Nanobody mutations against a Propionibacteriaceae HPr family phosphocarrier protein

Target, the HPr family phosphocarrier protein: MMSRTVVVADPQGVHAMLVHELCQTADEYSSSVWILTQGNRSSLARAVELLALGIRSGTPVKVVADGIDEAEALAAVCALLEFAP

Starting nanobody, numbered sequentially along the chain: QVQLVESGGGLVQAGDSLRLSCAASGRTSGILRVAWFRQAPGKEREFVAAINPKLGFTYYADSVRGRFTISKDNAKNTVNLRMNSLKSEDTAIYYCAAWVPGYDDSLGEWVVNTYWGQGTQVTVSS

The predicted pose of the binder on its target:
Amino acid sequence: MMSRTVVVADPQGVHAMLVHELCQTADEYSSSVWILTQGNRSSLARAVELLALGIRSGTPVKVVADGIDEAEALAAVCALLEFAP
Amino acid sequence: QVQLVESGGGLVQAGDSLRLSCAASGRTSGILRVAWFRQAPGKEREFVAAINPKLGFTYYADSVRGRFTISKDNAKNTVNLRMNSLKSEDTAIYYCAAWVPGYDDSLGEWVVNTYWGQGTQVTVSS
């Protein structure tokens, strides 16, 4: 199990398009991936619950990956959250 | 390692269209996103458009939304930027960038590396 804290860089926060990209990216790995922020937890397997967190730009979030490819999954998901167009 | 080469820049008149291509070579199978950035003289580099080439998600800067289209050509392994209704404000050097996950031997961990092309000039005359 590995984790990394990143700051959400997208100016619109973790909006619907990004939620879908995050969840589909995580689904390409065998590892389970979830986000911890503001006392809440949401799995990247459940897009609606992730969107409902309303994560804004500049929010620190902890990404956790657990599985055989956890290092790769963690790196990919963290990169999508840190992208600042 | 990934190499990126931009092509398709040139001199055009306002209202014209232009297509840029970003050709990727090397270890391309893990590319997470490909993006176009541009830099006008005396200005900072700014985001233009991005695509997740595997999953097809696309993103656009507000200044180009509705005029530019980013797409992937699977046959040529290129990411293209079609630029319609060009304005003088679109004059810049356009850069292709790619985010590629990889194992960093010196850190002993997986990281995401950013690779940049050398850029292609787009000049829009009135």
């Amino acid at each position: 199990m590995m984790s990394r804290t990143v700051v959400v860089a997208d100016p619109q926060g973790v909006h619907a398009m990004l939620v879908h990209e995050l969840c589909q990216t995580a689904d390409e790995y065998s590892s389970s991936v979830w986000i911890l922020t503001q006392g809440n937890r949401s799995s990247l397997a459940r897009a609606v619950e992730l969107l409902a967190l309303g994560i804004r730009s500049g929010t620190p979030v902890k990404v956790v990956a657990d599985g055989i490819d956890e290092a790769e999954a963690l790196a990919a998901v963290c990169a999508l959250l840190e992208f600042a167009p | 390692q990934v190499q990126l080469v931009e092509s398709g820049g040139g001199l055009v008149q306002a209202g014209d269209s232009l297509r840029l291509s970003c050709a990727a070579s090397g270890r391309t199978s893990g590319i997470l996103r490909v993006a176009w950035f541009r830099q006008a003289p005396g200005k900072e580099r700014e985001f233009v458009a991005a695509i997740n080439p595997k999953l097809g998600f696309t993103y656009y800067a507000d200044s180009v939304r509705g005029r530019f289209t980013i797409s992937k050509d699977n046959a040529k392994n290129t990411v293209n930027l079609r630029m319609n209704s060009l304005k003088s404000e679109d004059t810049a050097i356009y850069y292709c960038a790619a985010w590629v996950p990889g194992y960093d031997d010196s850190l002993g961990e997986w990281v995401v590396n950013t690779y940049w092309g050398q850029g292609t000039q787009v000049t829009v005359s009135s």

All structures and effects on binding described here were predicted by a model, and none was measured in the laboratory.

Step 1. The starting nanobody, which served as the first template, received F57Y in CDR2 and W110E in CDR3. The pair was predicted to weaken binding greatly. In the template, F57 lay against the target's M17, H20, E21 and Q24, while W110 rested on its A71 and E72. The mutant could not be placed on the target with confidence, so no new contacts could be read. Replacing a large aromatic ring with a carboxylate beside the target's E72 may have been unfavorable, but this step could not separate the two mutations. Neither was kept.

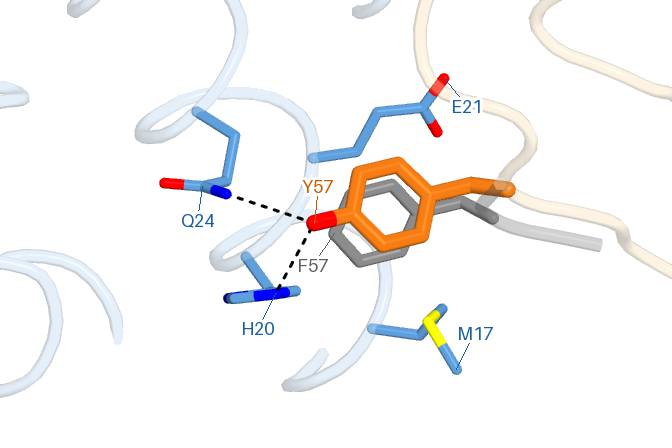
F57Y beside the target's M17, H20, E21 and Q24, with the old side chain in gray, the new one in orange and target residues in blue. Dashes in these pictures mark polar contacts in a single prediction; only those that persist from model to model count as bonds in the text.

Step 2. F57Y was combined with Y59L, also in CDR2, and the modelled interface deteriorated sharply. Y59 had packed against the target's M17 and E21 and made a hydrogen bond to E21. Leucine, which is shorter and has no hydroxyl, lost these contacts and only grazed the target's P85. Y57 formed a hydrogen bond to H20 on the target but no longer reached Q24, and the binder's L55 picked up a contact with E21. The template was unchanged.

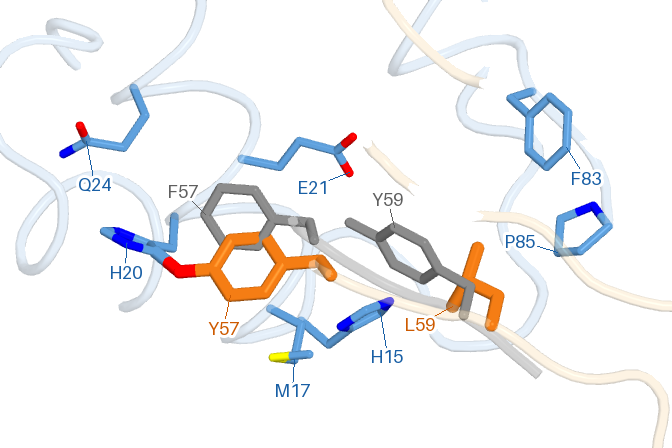
F57Y and Y59L, with the target's H15, M17, H20, E21, Q24, F83 and P85.

Step 3. F57Y was tested alone and was predicted to strengthen binding. The ring kept all of its packing on the target's helical residues M17, H20, E21 and Q24, and the added hydroxyl made a hydrogen bond to Q24. Tyrosine thus supplied a polar contact without giving up the aromatic surface, which may explain the gain. The result also pointed to W110E and Y59L as the likely causes of the losses in steps 1 and 2. The F57Y design became the template.

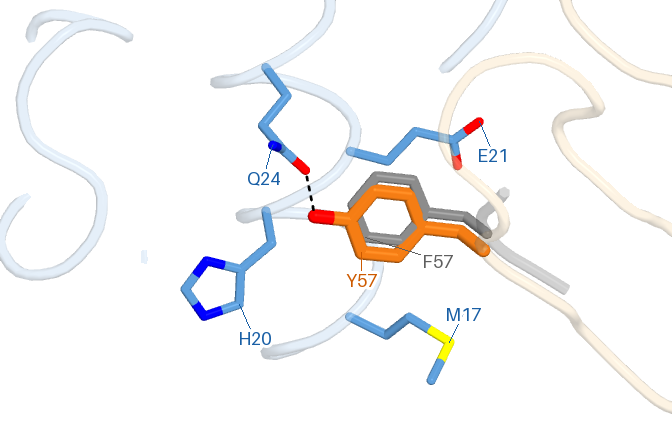
F57Y with the target's M17, H20, E21 and Q24.

Step 4. With W110F in CDR3, the nanobody was far less likely to bind, by the model. Tryptophan had covered the target's A71 and E72. Phenylalanine kept A71 but left E72, settling against M2, R4, L74 and A75, and the binder's V112 lost its contact with the target's A75. Having more neighbors did not help the smaller ring, which suggested that the size and placement of the indole mattered more than aromatic character alone. W110 was retained.

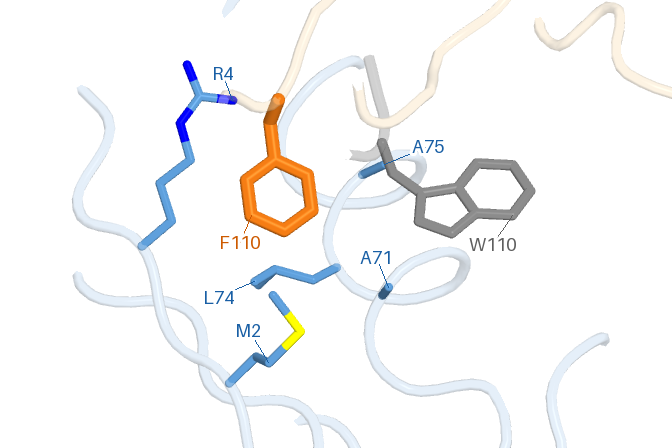
W110F with the target's M2, R4, A71, L74 and A75, the old binder being laid onto the new pose.

Step 5. P101L, in CDR3, was predicted to be beneficial. Proline had made no consistent contact with the target, whereas leucine reached E72 and A75 on the helix already touched by the binder's W110. The binder's V112 gave up its own contact with A75. A small alanine leaves room on a helix face for an incoming aliphatic side chain, and leucine probably helped by covering this surface and the nonpolar stem of E72. The template now carried F57Y and P101L.

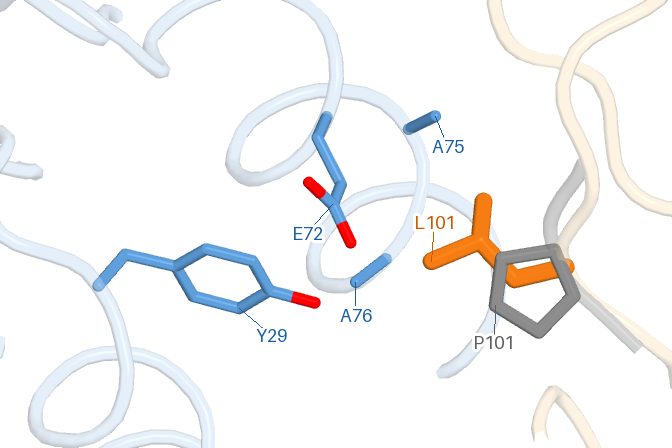
P101L with the target's Y29, E72, A75 and A76.

Step 6. W110N was predicted to weaken binding greatly. Of the two target residues under the tryptophan, asparagine touched only E72 and left A71 uncovered. The effects spread further: the binder's L101 lost E72, and its framework residue F47 lost the target's F83. A small polar amide offers little of the indole's flat surface, and together with step 4 this suggested that W110 helped seat CDR3 on the target. The mutation was dropped.

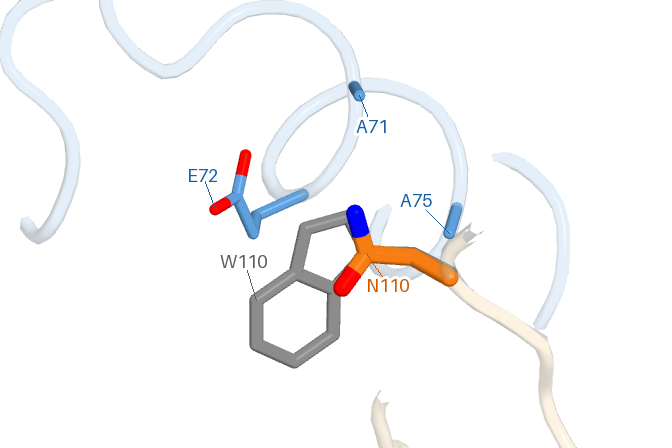
W110N with the target's A71, E72 and A75.

Step 7. After N52Y in CDR2, the modelled interface deteriorated severely. Asparagine had packed on the target's E21 and donated a hydrogen bond to it. Tyrosine still touched E21 and extended to L80 and F83, but the hydrogen bond was gone and the binder shifted its pose. The binder's R33 lost both its salt bridge to E21 and its packing on L80, bonding instead to the backbone of the target's A84. In the same shift, the binder's L32 moved from A76 to F83 and its L55 gained H20. The ring was probably too bulky for this site and disturbed the polar contacts around E21. The template stayed as it was.

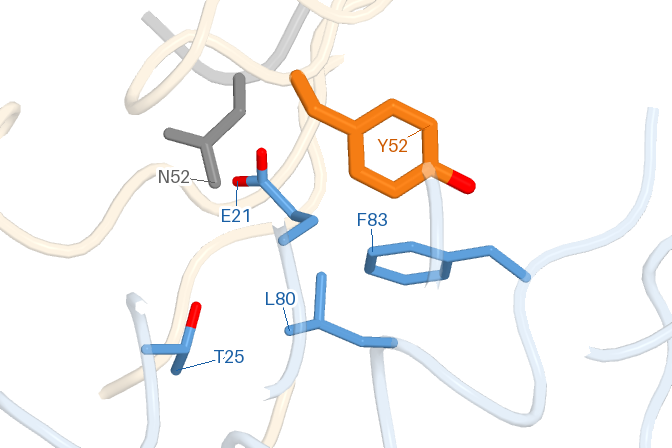
N52Y with the target's E21, T25, L80 and F83.

Step 8. R33K in CDR1 and L55V in CDR2 were made together and were predicted to be strongly deleterious. Lysine preserved arginine's salt bridge to the target's E21 and its packing on F83, but did not reach L80. Valine kept leucine's contact with the target's Q24 and added E21. The larger rearrangement was at the binder's Y57, which left H20 and Q24, packed on the target's H15 and formed hydrogen bonds to D10 and H15. That departure from the helix may have been costly, though it could not be assigned to either mutation alone. The pair was not carried forward.

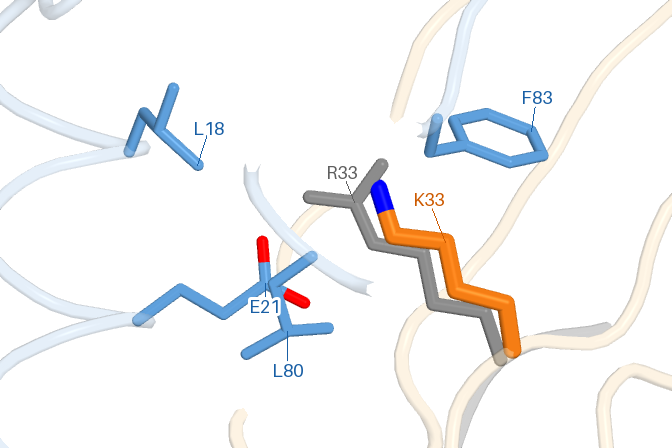
R33K with the target's L18, E21, L80 and F83.

Step 9. The combination of L32Y in CDR1 and N52R in CDR2 left the nanobody much less likely to bind, by the model. Y32 lay on the target's A79, where leucine had touched A76. R52 replaced asparagine's hydrogen bond to the target's E21 with a salt bridge, but the pose shifted. The binder's R33 lost E21, L80 and F83 and bonded to the backbone of P85, while its K54 and L55 gained the target's Q24 and H20, respectively. One salt bridge had in effect been traded for another at the cost of packing. As in step 7, a large residue at position 52 coincided with displacement of R33, although L32Y may have contributed here. Both mutations were discarded.

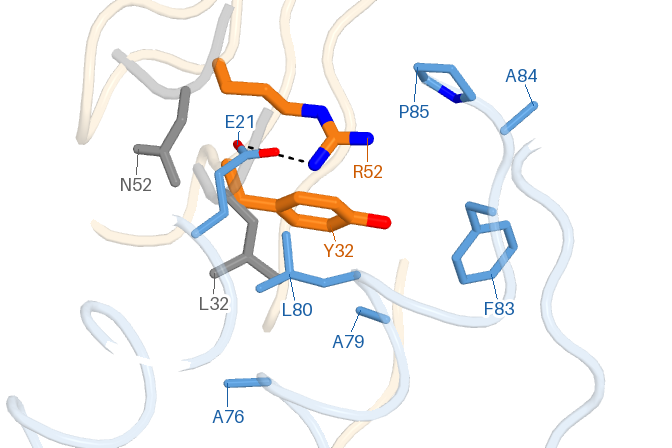
N52R and L32Y, with the target's E21, A76, A79, L80, F83, A84 and P85.

Step 10. R33I was predicted to weaken binding by a wide margin. Isoleucine kept the packing on the target's L80 and F83 but could not form the salt bridge to E21. Elsewhere, the binder's L101 came off E72 and A75, V112 regained A75, and Y59 exchanged the target's M17 for P85. Hydrophobic contact alone seemed insufficient at position 33, probably because E21 needed a positive partner within the interface. R33 remained in the template.

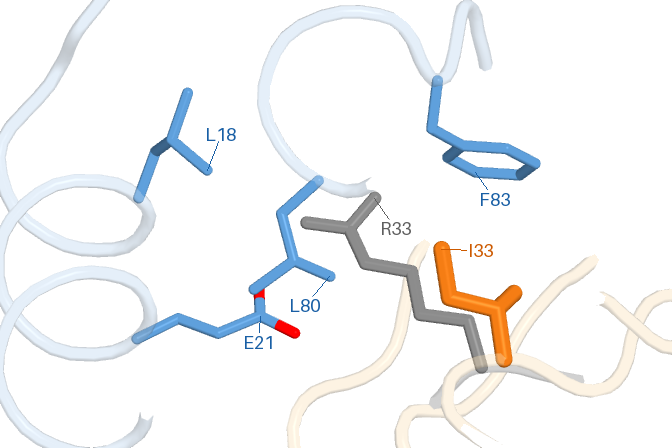
R33I with the target's L18, E21, L80 and F83.

Step 11. V112W, in CDR3, was predicted to be deleterious. Valine had touched the target's A79, and tryptophan kept that contact while extending to E82. Meanwhile the binder's L101 slid from the target's E72 to A76. The large ring may have altered how the loop sat on the helix, offsetting the surface it added. Valine was kept.

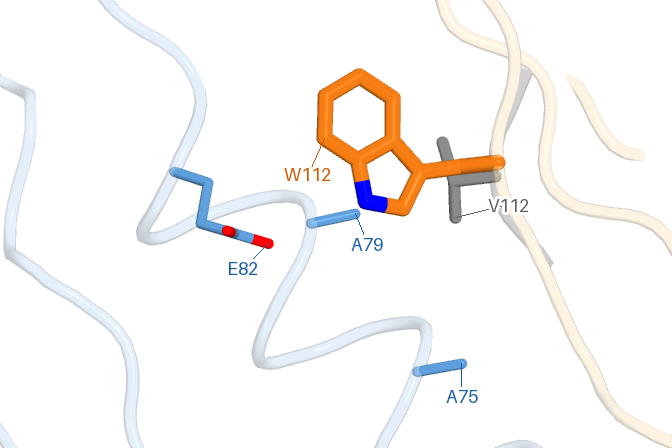
V112W with the target's A75, A79 and E82.

Step 12. The modelled interface deteriorated markedly with L32E in CDR1. Leucine had packed on the target's A76, whereas glutamate only brushed Y29 and A76. Three other binder residues lost target contacts: R33 with L80, N52 its packing on E21, and L101 with A75. The binder's Y57 gained a hydrogen bond to the backbone of H20. A carboxylate is costly to remove from water, and this largely nonpolar spot probably offered it nothing in return. The template was unchanged.

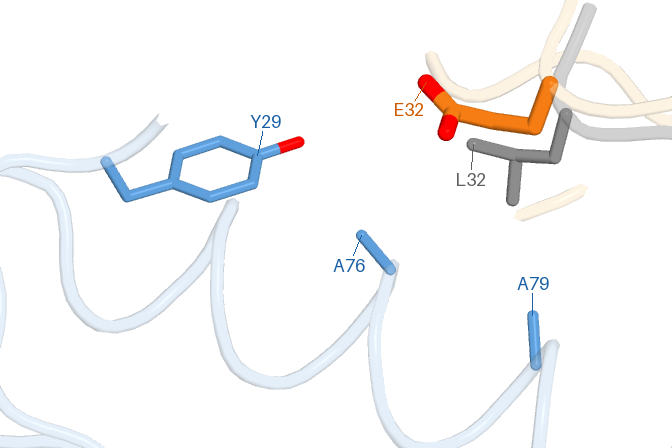
L32E with the target's Y29, A76 and A79.

Step 13. T58A, in CDR2, was predicted to be neutral. Threonine and alanine each made only glancing contact with the target's M17. Although position 58 lay between the binder's Y57 and Y59, its side chain appeared to contribute little to the interface. With no predicted gain, the template kept T58.

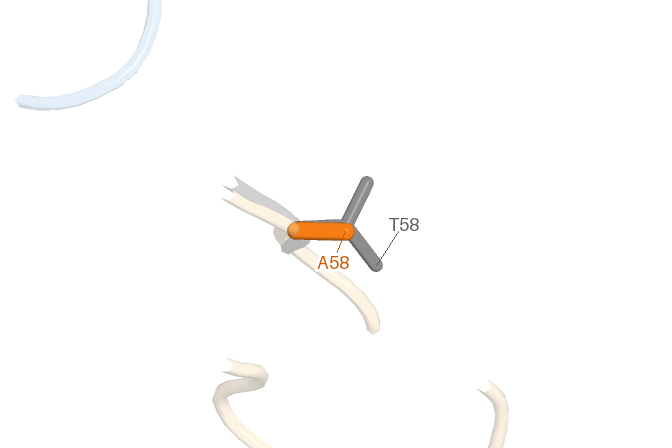
T58A, with no target residue close enough to be drawn.

Step 14. R33Y and Y57K together were predicted to weaken binding greatly. In the template, R33 made the salt bridge to the target's E21 and packed on L80 and F83, while Y57 covered M17, H20, E21 and Q24 and bonded to Q24. The model found no reliable placement for the mutant. Losing the charge at position 33, the ring at position 57, or both could have been responsible. Neither mutation was kept.

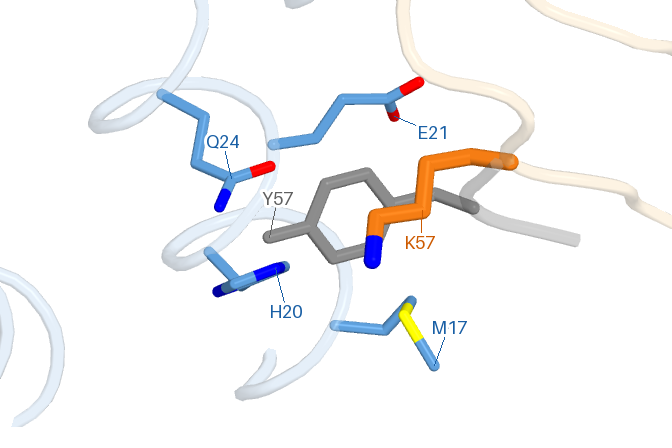
Y57K with the target's M17, H20, E21 and Q24.

Step 15. Y57W made the nanobody less likely to bind, by the model. Tryptophan packed on the same target residues as tyrosine, M17, H20, E21 and Q24, and also made a hydrogen bond to Q24. The contacts therefore did not explain the decline, though the larger ring may have fitted the helix less comfortably. The template kept Y57.

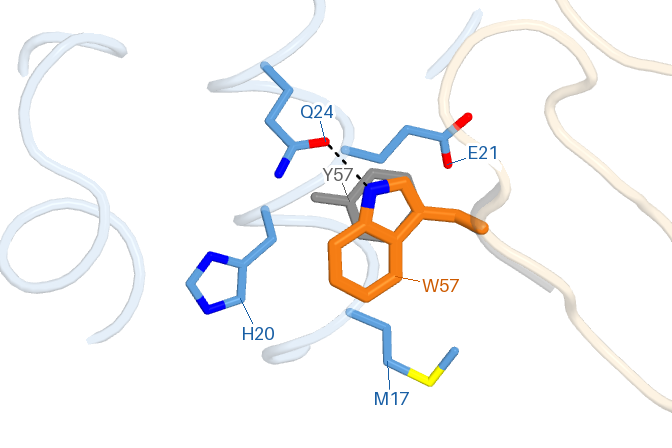
Y57W with the target's M17, H20, E21 and Q24.

Step 16. R33K was paired with Y57F, and the modelled interface improved. As in step 8, lysine held the salt bridge to the target's E21 and the contact with F83 while giving up L80. Phenylalanine lost the hydrogen bond to Q24 but kept its packing on the target's M17, H20, E21 and Q24, and the binder's L55 regained the target's T25. Neither mutation could be credited separately, and the contacts did not fully account for the gain. Lysine was evidently acceptable at position 33 in this setting, so the loss in step 8 may have come from L55V or from combining K33 with Y57. This design became the template, retaining P101L and restoring the original F57.

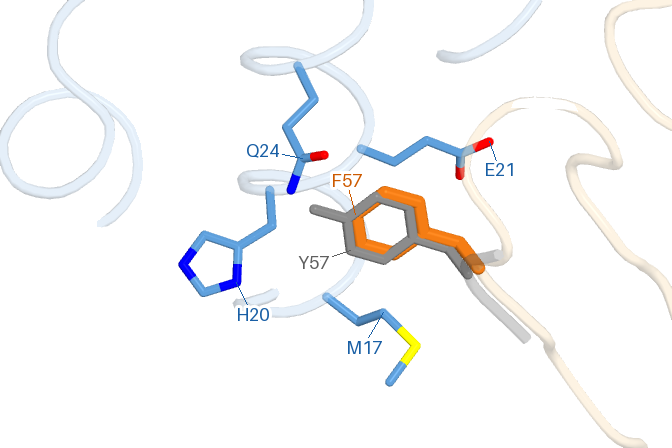
Y57F with the target's M17, H20, E21 and Q24.

Step 17. T58I left predicted binding about the same. Isoleucine, like threonine, only skimmed the target's M17, and the binder's N52 lost its packing contact with E21 at no evident cost. As with alanine in step 13, the side chain seemed too peripheral to matter. The mutation was not adopted.

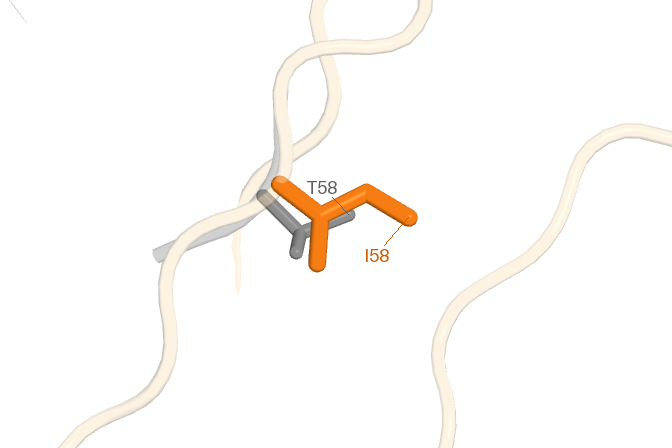
T58I, with no target residue close enough to be drawn.

The best design was the one from step 16, which differed from the start by R33K and P101L. Its interface was modelled with confidence, and it was predicted to bind far better than the starting nanobody.

Final sequence: QVQLVESGGGLVQAGDSLRLSCAASGRTSGILKVAWFRQAPGKEREFVAAINPKLGFTYYADSVRGRFTISKDNAKNTVNLRMNSLKSEDTAIYYCAAWVLGYDDSLGEWVVNTYWGQGTQVTVSS

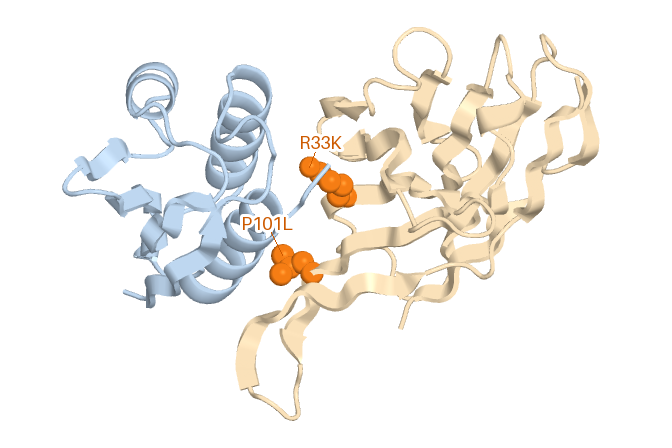
The final complex, with the target in pale blue, the binder in pale orange and the side chains that differ from the start as orange spheres.

The predictions favored a binder that surrounded the target's E21 with polar partners: a positive side chain at position 33, a compact asparagine at 52 and a tyrosine hydroxyl at 59. Position 57 was best served by phenylalanine or tyrosine lying over the target's M17, H20, E21 and Q24, with the preference apparently depending on the other residues present. Nearby, the binder's L55 covered Q24 and T25, and its K54 paired with E28. The target's F83 was enclosed by the binder's K33, A35, F47, A50 and W99. Of these five, only position 33 was varied, and K54 was also untested.

On the target's alanine-rich helix, the predictions favored nonpolar side chains of suitable size: tryptophan at binder position 110 over A71 and E72, leucine at 101 over E72 and A75, leucine at 32 on A76 and valine at 112 on A79. Position 58 tolerated both a smaller and a larger residue. The model argued against removing the charge at 33, adding bulk at 52, placing tryptophan at 57 or 112, putting an acid at 32, or replacing Y59 or W110 with smaller side chains. New contacts were generally not favored when they came with the loss of the network around the target's E21.